# Substitutions in a nanobody against the JIP1 PID domain

The target is the PID domain of JNK-interacting protein 1 (JIP1) from Drosophila melanogaster.

Target sequence: KERYLLGYLGSVETLAHKGTGVVCQAVRKIVGEYGNSPTGQTCILEVSDQGLRMVDRSGPNQNKKDKKPCIDYFYSLKNVSFCAFHPRDHRFIGFITKHPTVQRFACHVFKGSESTRPVAEAVGRAFQRFYQKFIE

Starting nanobody (VHH): QVQLQESGGGLVQAGGSLRLSCTTSGRTFSIYVLSWFRQAPGEEREFVGAIILRDGKTYYADSVKGRFTISRDNAKNTFYLQMNSLKTEDTAVYYCAAIYLENDGGVVDIDRYWGQGTQVTVSS

Structure prediction before any mutation:
């Protein structure tokens, strides 16, 4: 299991289930909603052979008694169809999920402080393990 | 894009043998897993066996180990399910499936493809 500190910027419903252009359009839409300074919600993206888990890590000075409410979203790899970092700004990465029962897709967009190429490569390795483990 | 077409299904007596074929076409370089599934009426789709294309390793469900064998002919873009010592409980629609996985410099493209299925009926 690999963990990455990223800013979660948001998710956009998409018509297509794959394509770097789809990721680029999602980034453009979401960055436009933030205006000129997209910071997003700080999170840990956990990449494993089971799925992608987004765990919200609110700021370090949170009240310790109330720090328990972390956002925890999990996306099974069977529902992930595409992942790419943005070609013109490698700090942005998106992955596309399929709704389990209807033909609807969403692109989930994150921003790192550095290139997200290592994140995308980890997702690729996770898929290889997922499919090998799934059929064993 | 990948297309899959099954063939070779039919009626066979218990104890007999049958070979299913799955022909692949399209962007076959990026197929990571080729697999067989089956579904009997009123039941969920069940894994039968698979081959990992990068290393040729094969995997089988416990119910078919020793009786079923997966093989591949790269020249024909075809892979096979050889079914021996067939039992009536092997009766099902058999599906060929492919996992497309392209991992190229930070772009991960994953798709899952299914064939239409071929009926195998094992009579006693």
């Amino acid at each position: 299991k690999e963990r990455y500190l990223l800013g979660y910027l948001g998710s956009v419903e998409t018509l297509a289930h794959k394509g770097t252009g789809v990721v680029c359009q999602a980034v453009r839409k979401i960055v436009g909603e933030y205006g000129n300074s997209p910071t997003g919600q700080t999170c840990i993206l956990e990449v494993s052979d089971q799925g992608l888990r987004m765990v919200d890590r609110s700021g370090p000075n949170q009240n310790k008694k109330d720090k328990k409410p972390c956002i925890d979203y999990f996306y099974s790899l069977k529902n992930v169809s595409f992942c790419a970092f943005h070609p013109r700004d490698h700090r942005f990465i998106g992955f596309i999920t399929k709704h389990p029962t209807v033909q609807r897709f969403a692109c989930h967009v994150f921003k790192g402080s550095e290139s997200t190429r290592p994140v995308a490569e980890a997702v690729g390795r996770a898929f290889q393990r997922f499919y090998q483990k799934f059929i064993e | 894009q990948v297309q899959l077409q099954e063939s070779g299904g039919g009626l066979v007596q218990a104890g007999g043998s049958l070979r299913l074929s799955c022909t692949t076409s399209g962007r076959t370089f990026s197929i990571y897993v080729l697999s067989w599934f089956r579904q009997a009426p009123g039941e969920e789709r069940e894994f039968v066996g698979a081959i990992i294309l990068r290393d040729g390793k094969t995997y089988y469900a416990d119910s078919v180990k020793g009786r079923f064998t997966i093989s591949r002919d790269n020249a024909k873009n075809t892979f096979y399910l050889q079914m021996n010592s067939l039992k009536t409980e092997d009766t099902a629609v058999y599906y060929c499936a492919a996992i497309y996985l392209e991992n190229d410099g930070g772009v991960v493209d994953i798709d899952r493809y299914w064939g239409q299925g071929t009926q195998v009926t094992v009579s006693s």

The site on the target combines a strand (S81 to F85), a helical face (including G124, F127, Q128, Y131 and Q132) and loop residues such as H17, K18, I135 and E136. Numbering runs sequentially along each chain and follows no antibody scheme.

None of these binders has been made or tested; all structures and binding effects are predictions. Each mutant is built on and compared with the baseline, the best design so far.

## 1. V107Y

Binder V107, in CDR3, rests against F82 and A84 of the target strand. For V107Y, the model expects binding to fall.

The mutant has no reliable bound pose, so its contacts are unknown. A tyrosine ring may be too large to lie this close to the strand. The baseline keeps V107.

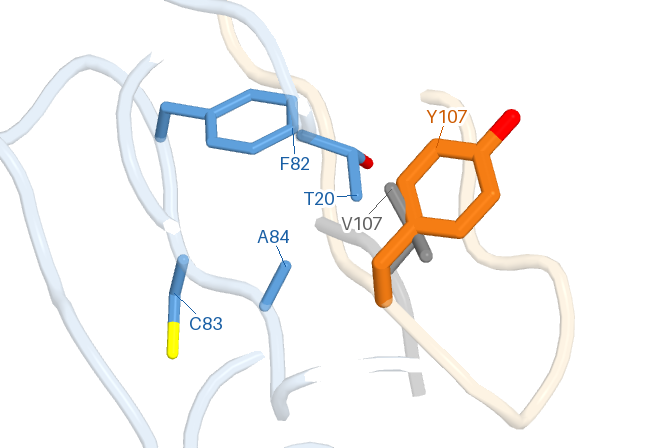
V107Y beside target T20, F82, C83 and A84, with the old side chain gray, the new one orange and target residues blue. Each close-up shows one of several predicted models, with close polar atoms joined by dashes; the text follows the consensus of the predictions, so the two can differ.

## 2. I99L and V108L

In CDR3, I99 touches target Y131. Binder V108 forms a backbone-to-backbone hydrogen bond with target C83 and nestles against C83, G124 and F127. If both become leucine, the baseline is predicted to remain the better binder.

The model cannot place this mutant with confidence. Both substitutions remove β-branching, which suits an extended backbone, but their effects cannot be separated. Neither is kept.

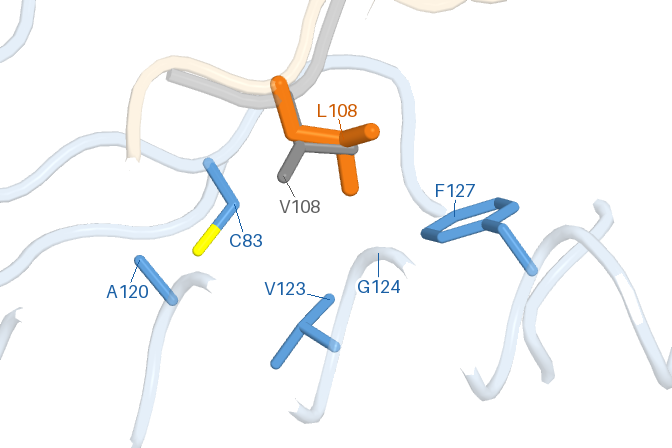
V108L with target C83, A120, V123, G124 and F127.

## 3. A50F

The methyl group of A50, in CDR2, meets target I135. The A50F form of the binder is expected to grip the target less tightly.

No dependable complex emerges. Phenylalanine is normally a good partner for isoleucine, so the likelier problem is a lack of room. A50 stays.

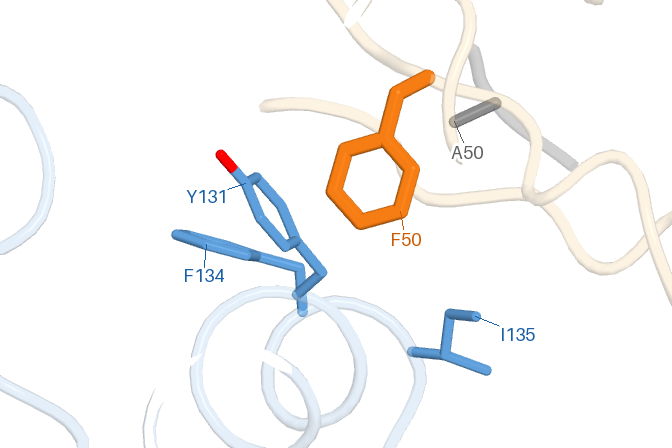
A50F with target Y131, F134 and I135.

## 4. V108F

Binder V108 sits between C83 on the target strand and G124 and F127 on the helix. Set against the baseline, the V108F mutant is computed to bind more weakly.

Its position on the target is uncertain. A rigid ring may not fit between strand and helix while the backbone stays paired with target C83. The baseline is unchanged.

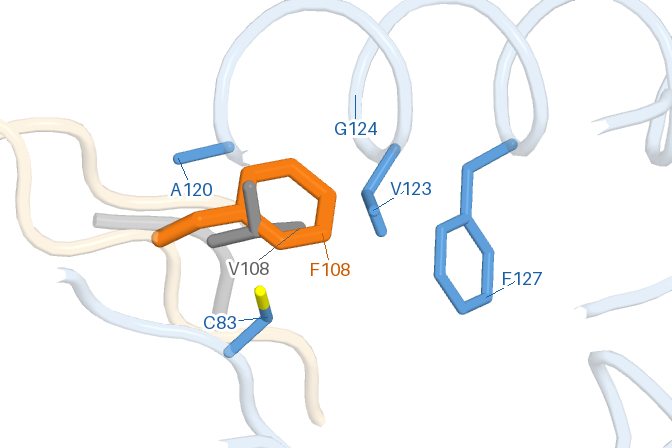
V108F among target C83, A120, V123, G124 and F127.

## 5. D109E

In CDR3, D109 makes a salt bridge with target K18 and leans on target F82. When D109E is introduced into the baseline, predicted binding improves.

Glutamate preserves both interactions and also packs against K18. Its extra methylene probably lets it lie along the lysine while keeping the charges paired. D109E enters the baseline.

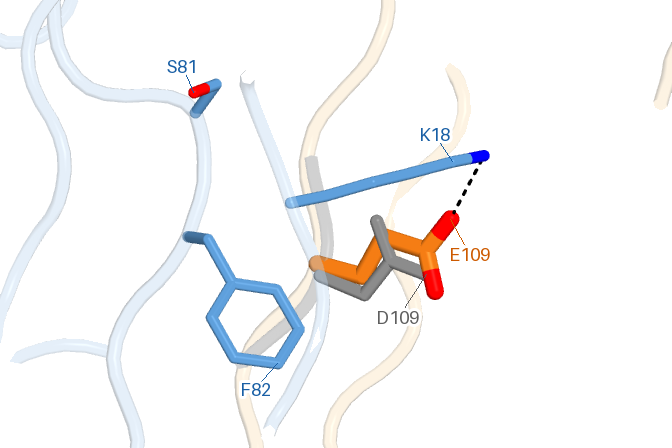
D109E with target K18, S81 and F82.

## 6. I110P

Binder I110, in CDR3, hydrogen-bonds backbone to backbone with target S81 and contacts S81, F127 and Y131. For I110P, the model expects binding to drop.

Proline still touches target F127 and Y131, but the S81 bond disappears and the pose shifts. Binder Y32 and D104 gain hydrogen bonds to target Q132 and T20, respectively. Meanwhile, Y32 stops packing against target Y131 and Q132, and binder A50 leaves target I135. Proline has no amide hydrogen and restricts the backbone, which plausibly breaks the strand pairing at a cost the new bonds do not repay. I110P is dropped.

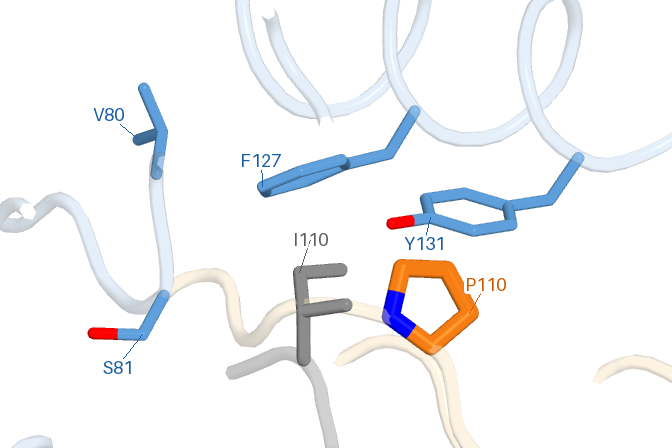
I110P with target V80, S81, F127 and Y131.

## 7. G105W

In the baseline, G105 of CDR3 only grazes target F85 and R117. If it becomes tryptophan, the mutant is predicted to roughly match the baseline as a binder.

W105 hydrogen-bonds to target R117 through its backbone. Elsewhere, binder D55 gains a hydrogen bond to target Q132, while binder Y32 and F37 lose their packing with target Q132 and E136, respectively. The indole finds no packing partner, and the other changes may cancel out. G105 stays.

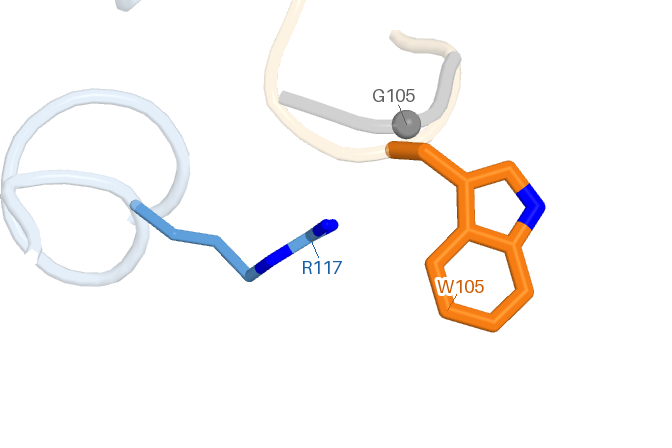
G105W beside target R117.

## 8. Y32L and I110T

Y32, in CDR1, lies across target Q128, Y131 and Q132, while binder I110 pairs with target S81 and touches F127 and Y131. The form carrying both Y32L and I110T is modelled as gripping the target slightly more tightly.

L32 retains target Q128 and Y131 but loses Q132. T110 preserves the isoleucine's contacts and adds a hydrogen bond to target Y131. A β-branched residue with a hydroxyl plausibly suits this spot between strand and tyrosine, although the gain cannot be assigned to either substitution alone. Both join the baseline.

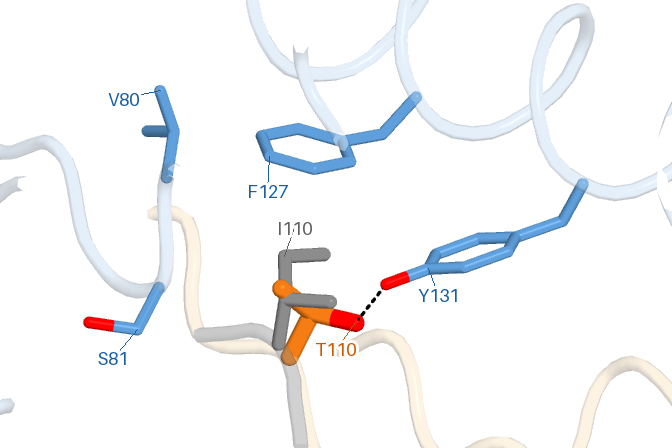
I110T with target V80, S81, F127 and Y131.

## 9. R54T and D111Q

R54, in CDR2, makes only glancing contact with target Q128 and Q132, and D111, in CDR3, scarcely reaches target H17. Compared with the baseline, the mutant with R54T and D111Q is predicted to bind slightly tighter.

T54 remains just as peripheral, whereas Q111 hydrogen-bonds to target H17. The longer side chain may reach the histidine more easily, but a contribution from R54T cannot be excluded. Both are carried forward.

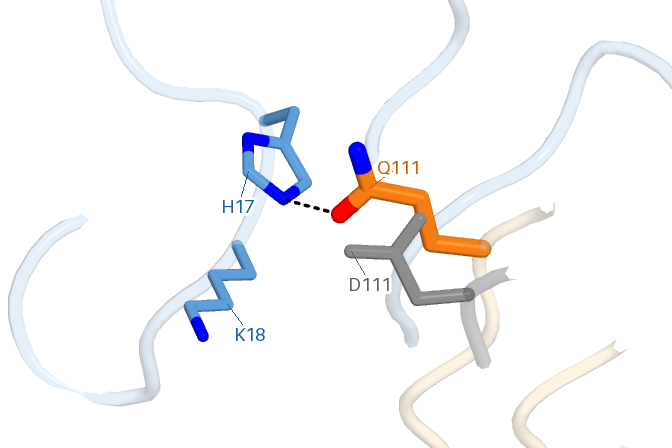
D111Q beside target H17 and K18.

## 10. L101Q

L101, in CDR3, presses against F127, Q128 and Y131 on the target helix. When L101Q is introduced, predicted binding declines sharply.

The model settles on no trustworthy pose. A polar amide probably pays to shed water in an aromatic patch that leucine covers readily. L101 is retained.

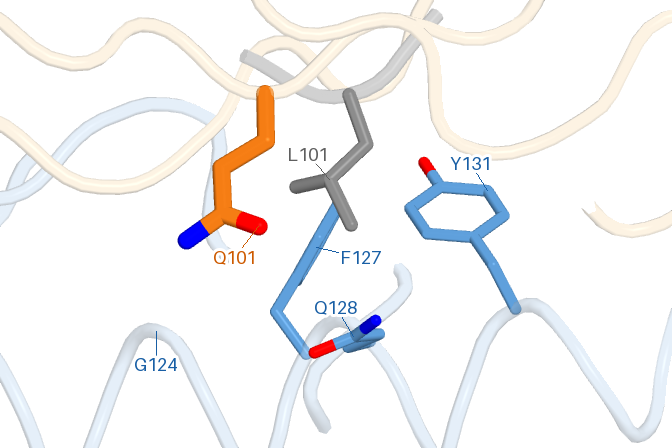
L101Q with target G124, F127, Q128 and Y131.

## 11. I52W and T110I

I52, in CDR2, contacts target Q132 and I135. Binder T110 pairs with target S81, touches F127 and hydrogen-bonds to Y131. For I52W with T110I, the model expects binding to fall steeply.

The new contacts cannot be read reliably. T110I removes the hydroxyl, yet earlier baselines accommodate isoleucine here, so crowding by tryptophan is a reasonable but unproven suspect. Both substitutions are discarded.

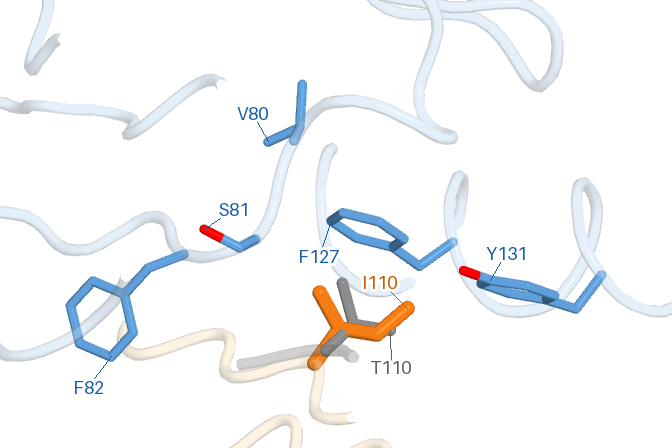
T110I with target V80, S81, F82, F127 and Y131.

## 12. E109Q

Binder E109 lies against target K18 and F82 and forms a salt bridge with the lysine. If E109Q goes ahead, the baseline is expected to be by far the better binder.

No convincing bound arrangement results. Glutamine has nearly the shape of glutamate but no charge, which suggests that the salt bridge is central to this position. E109 stays.

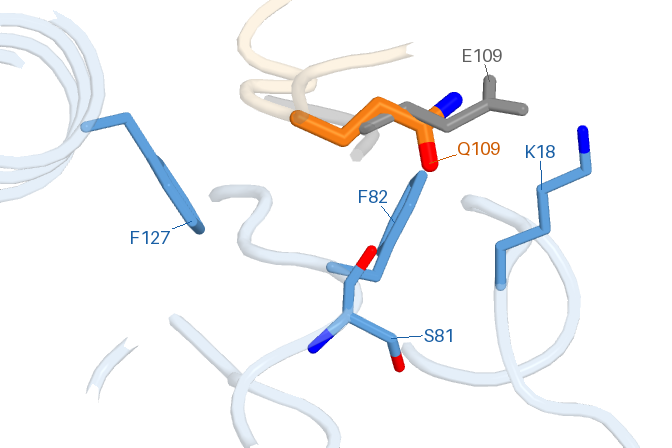
E109Q with target K18, S81, F82 and F127.

## 13. I52S

Binder I52 presents a branched hydrocarbon to target Q132 and I135. The I52S form is predicted to hold the target less tightly.

Serine makes no lasting contact with the target. Binder V33 now touches target I135, while framework F47 loses target E136. Serine is probably too short and polar to replace the lost packing, and the baseline keeps I52.

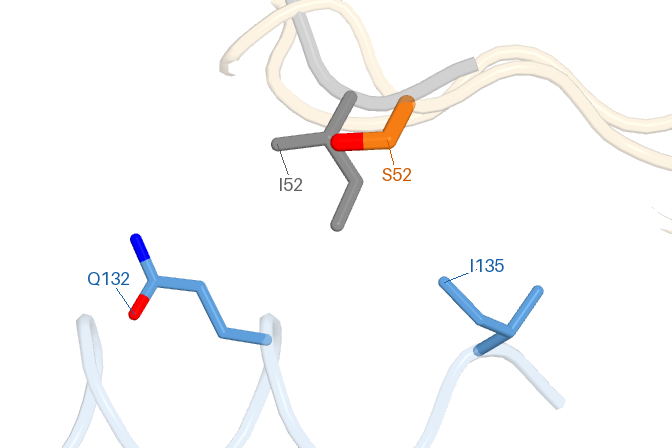
I52S beside target Q132 and I135.

## 14. L32F

In the current baseline, binder L32 packs only against target Y131. Relative to that baseline, the L32F mutant is computed to bind tighter.

Phenylalanine spans target Q128, Y131 and Q132, and binder V33 and A50 both gain contact with target I135. A flat ring seems to cover this helical surface better than leucine. The original tyrosine reaches the same residues, but the two rings are not compared directly. L32F enters the baseline.

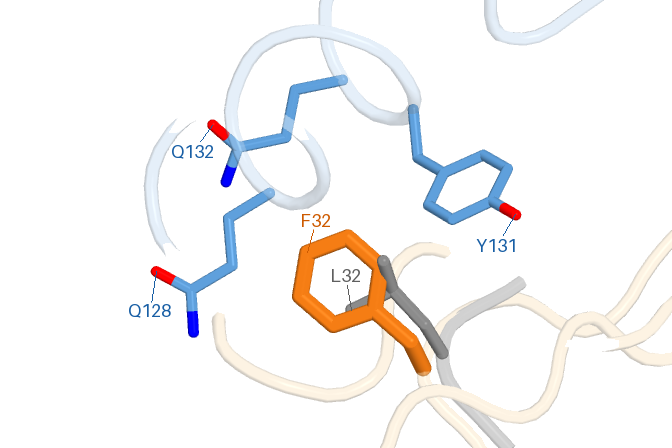
L32F with target Q128, Y131 and Q132.

## 15. T110F

Binder T110 fits among target S81, F127 and Y131, with hydrogen bonds to the S81 backbone and to Y131. When T110F is introduced, modelled binding declines greatly.

The mutant has no well-defined placement. Phenylalanine gives up both the hydroxyl and the β-branch, and its bulk probably crowds the target's rings. T110 remains.

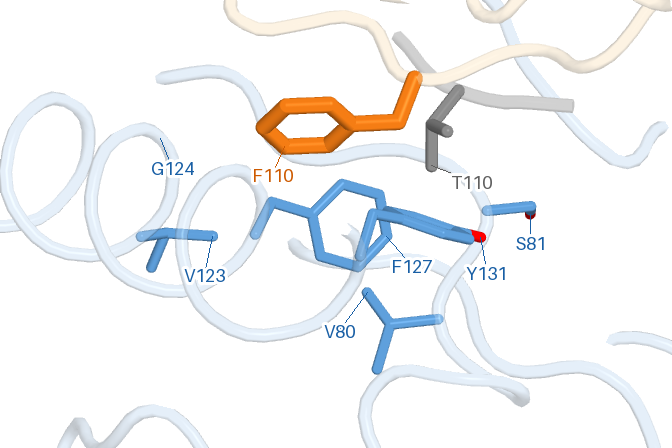
T110F with target V80, S81, V123, G124, F127 and Y131.

## 16. V108I

Binder V108 pairs its backbone with target C83 and touches G124 and F127. For V108I, the model expects binding to hold about level.

Isoleucine preserves these interactions and adds packing with target C83, A120 and V123, while binder N103 loses contact with target G124. The added packing brings no clear benefit. Still, since the leucine and phenylalanine mutants both fare worse, the position appears to suit a compact β-branched residue. V108 stays.

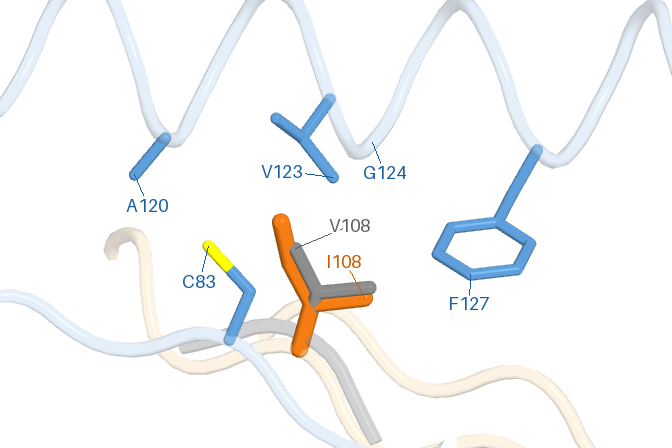
V108I among target C83, A120, V123, G124 and F127.

## The final design

The best design overall is the baseline set by mutant 14: QVQLQESGGGLVQAGGSLRLSCTTSGRTFSIFVLSWFRQAPGEEREFVGAIILTDGKTYYADSVKGRFTISRDNAKNTFYLQMNSLKTEDTAVYYCAAIYLENDGGVVETQRYWGQGTQVTVSS

It differs from the start by Y32F, R54T, D109E, I110T and D111Q. It is predicted to bind far better than the starting nanobody, although confidence in the modelled interface is only moderate.

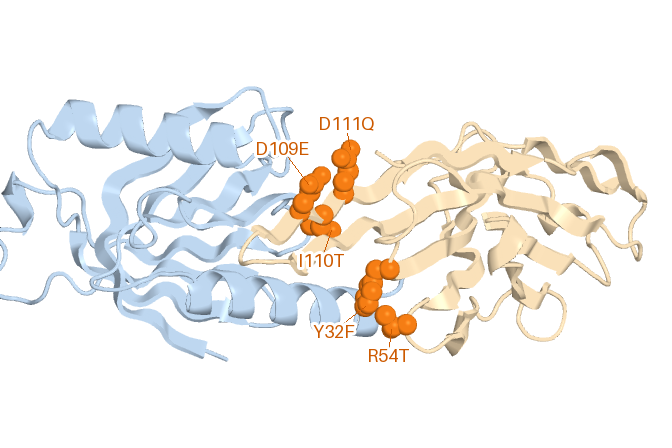
The final complex, with the target pale blue, the binder pale orange and side chains that differ from the start as orange spheres.

## What this target wants from a binder

The predictions favor a CDR3 that runs along the target strand, with binder positions 108 and 110 bonded through their backbones to target C83 and S81. Both suit β-branched side chains: valine or isoleucine at 108, and probably threonine at 110, where it can also hydrogen-bond to target Y131. Between them, position 109 calls for a negative charge facing target K18, with glutamate preferred to aspartate. Glutamine at 111 may help by reaching target H17.

Along the target helix and the loop beyond it, the predictions favor nonpolar cover: leucine at binder 101 against target F127 and Y131, phenylalanine at binder 32 across target Q128, Y131 and Q132, and isoleucine at binder 52 beside target I135.

They argue against aromatic bulk at binder 50, 107, 108 and 110, proline at 110, loss of the charge at 109, and polar replacements at 52 and 101.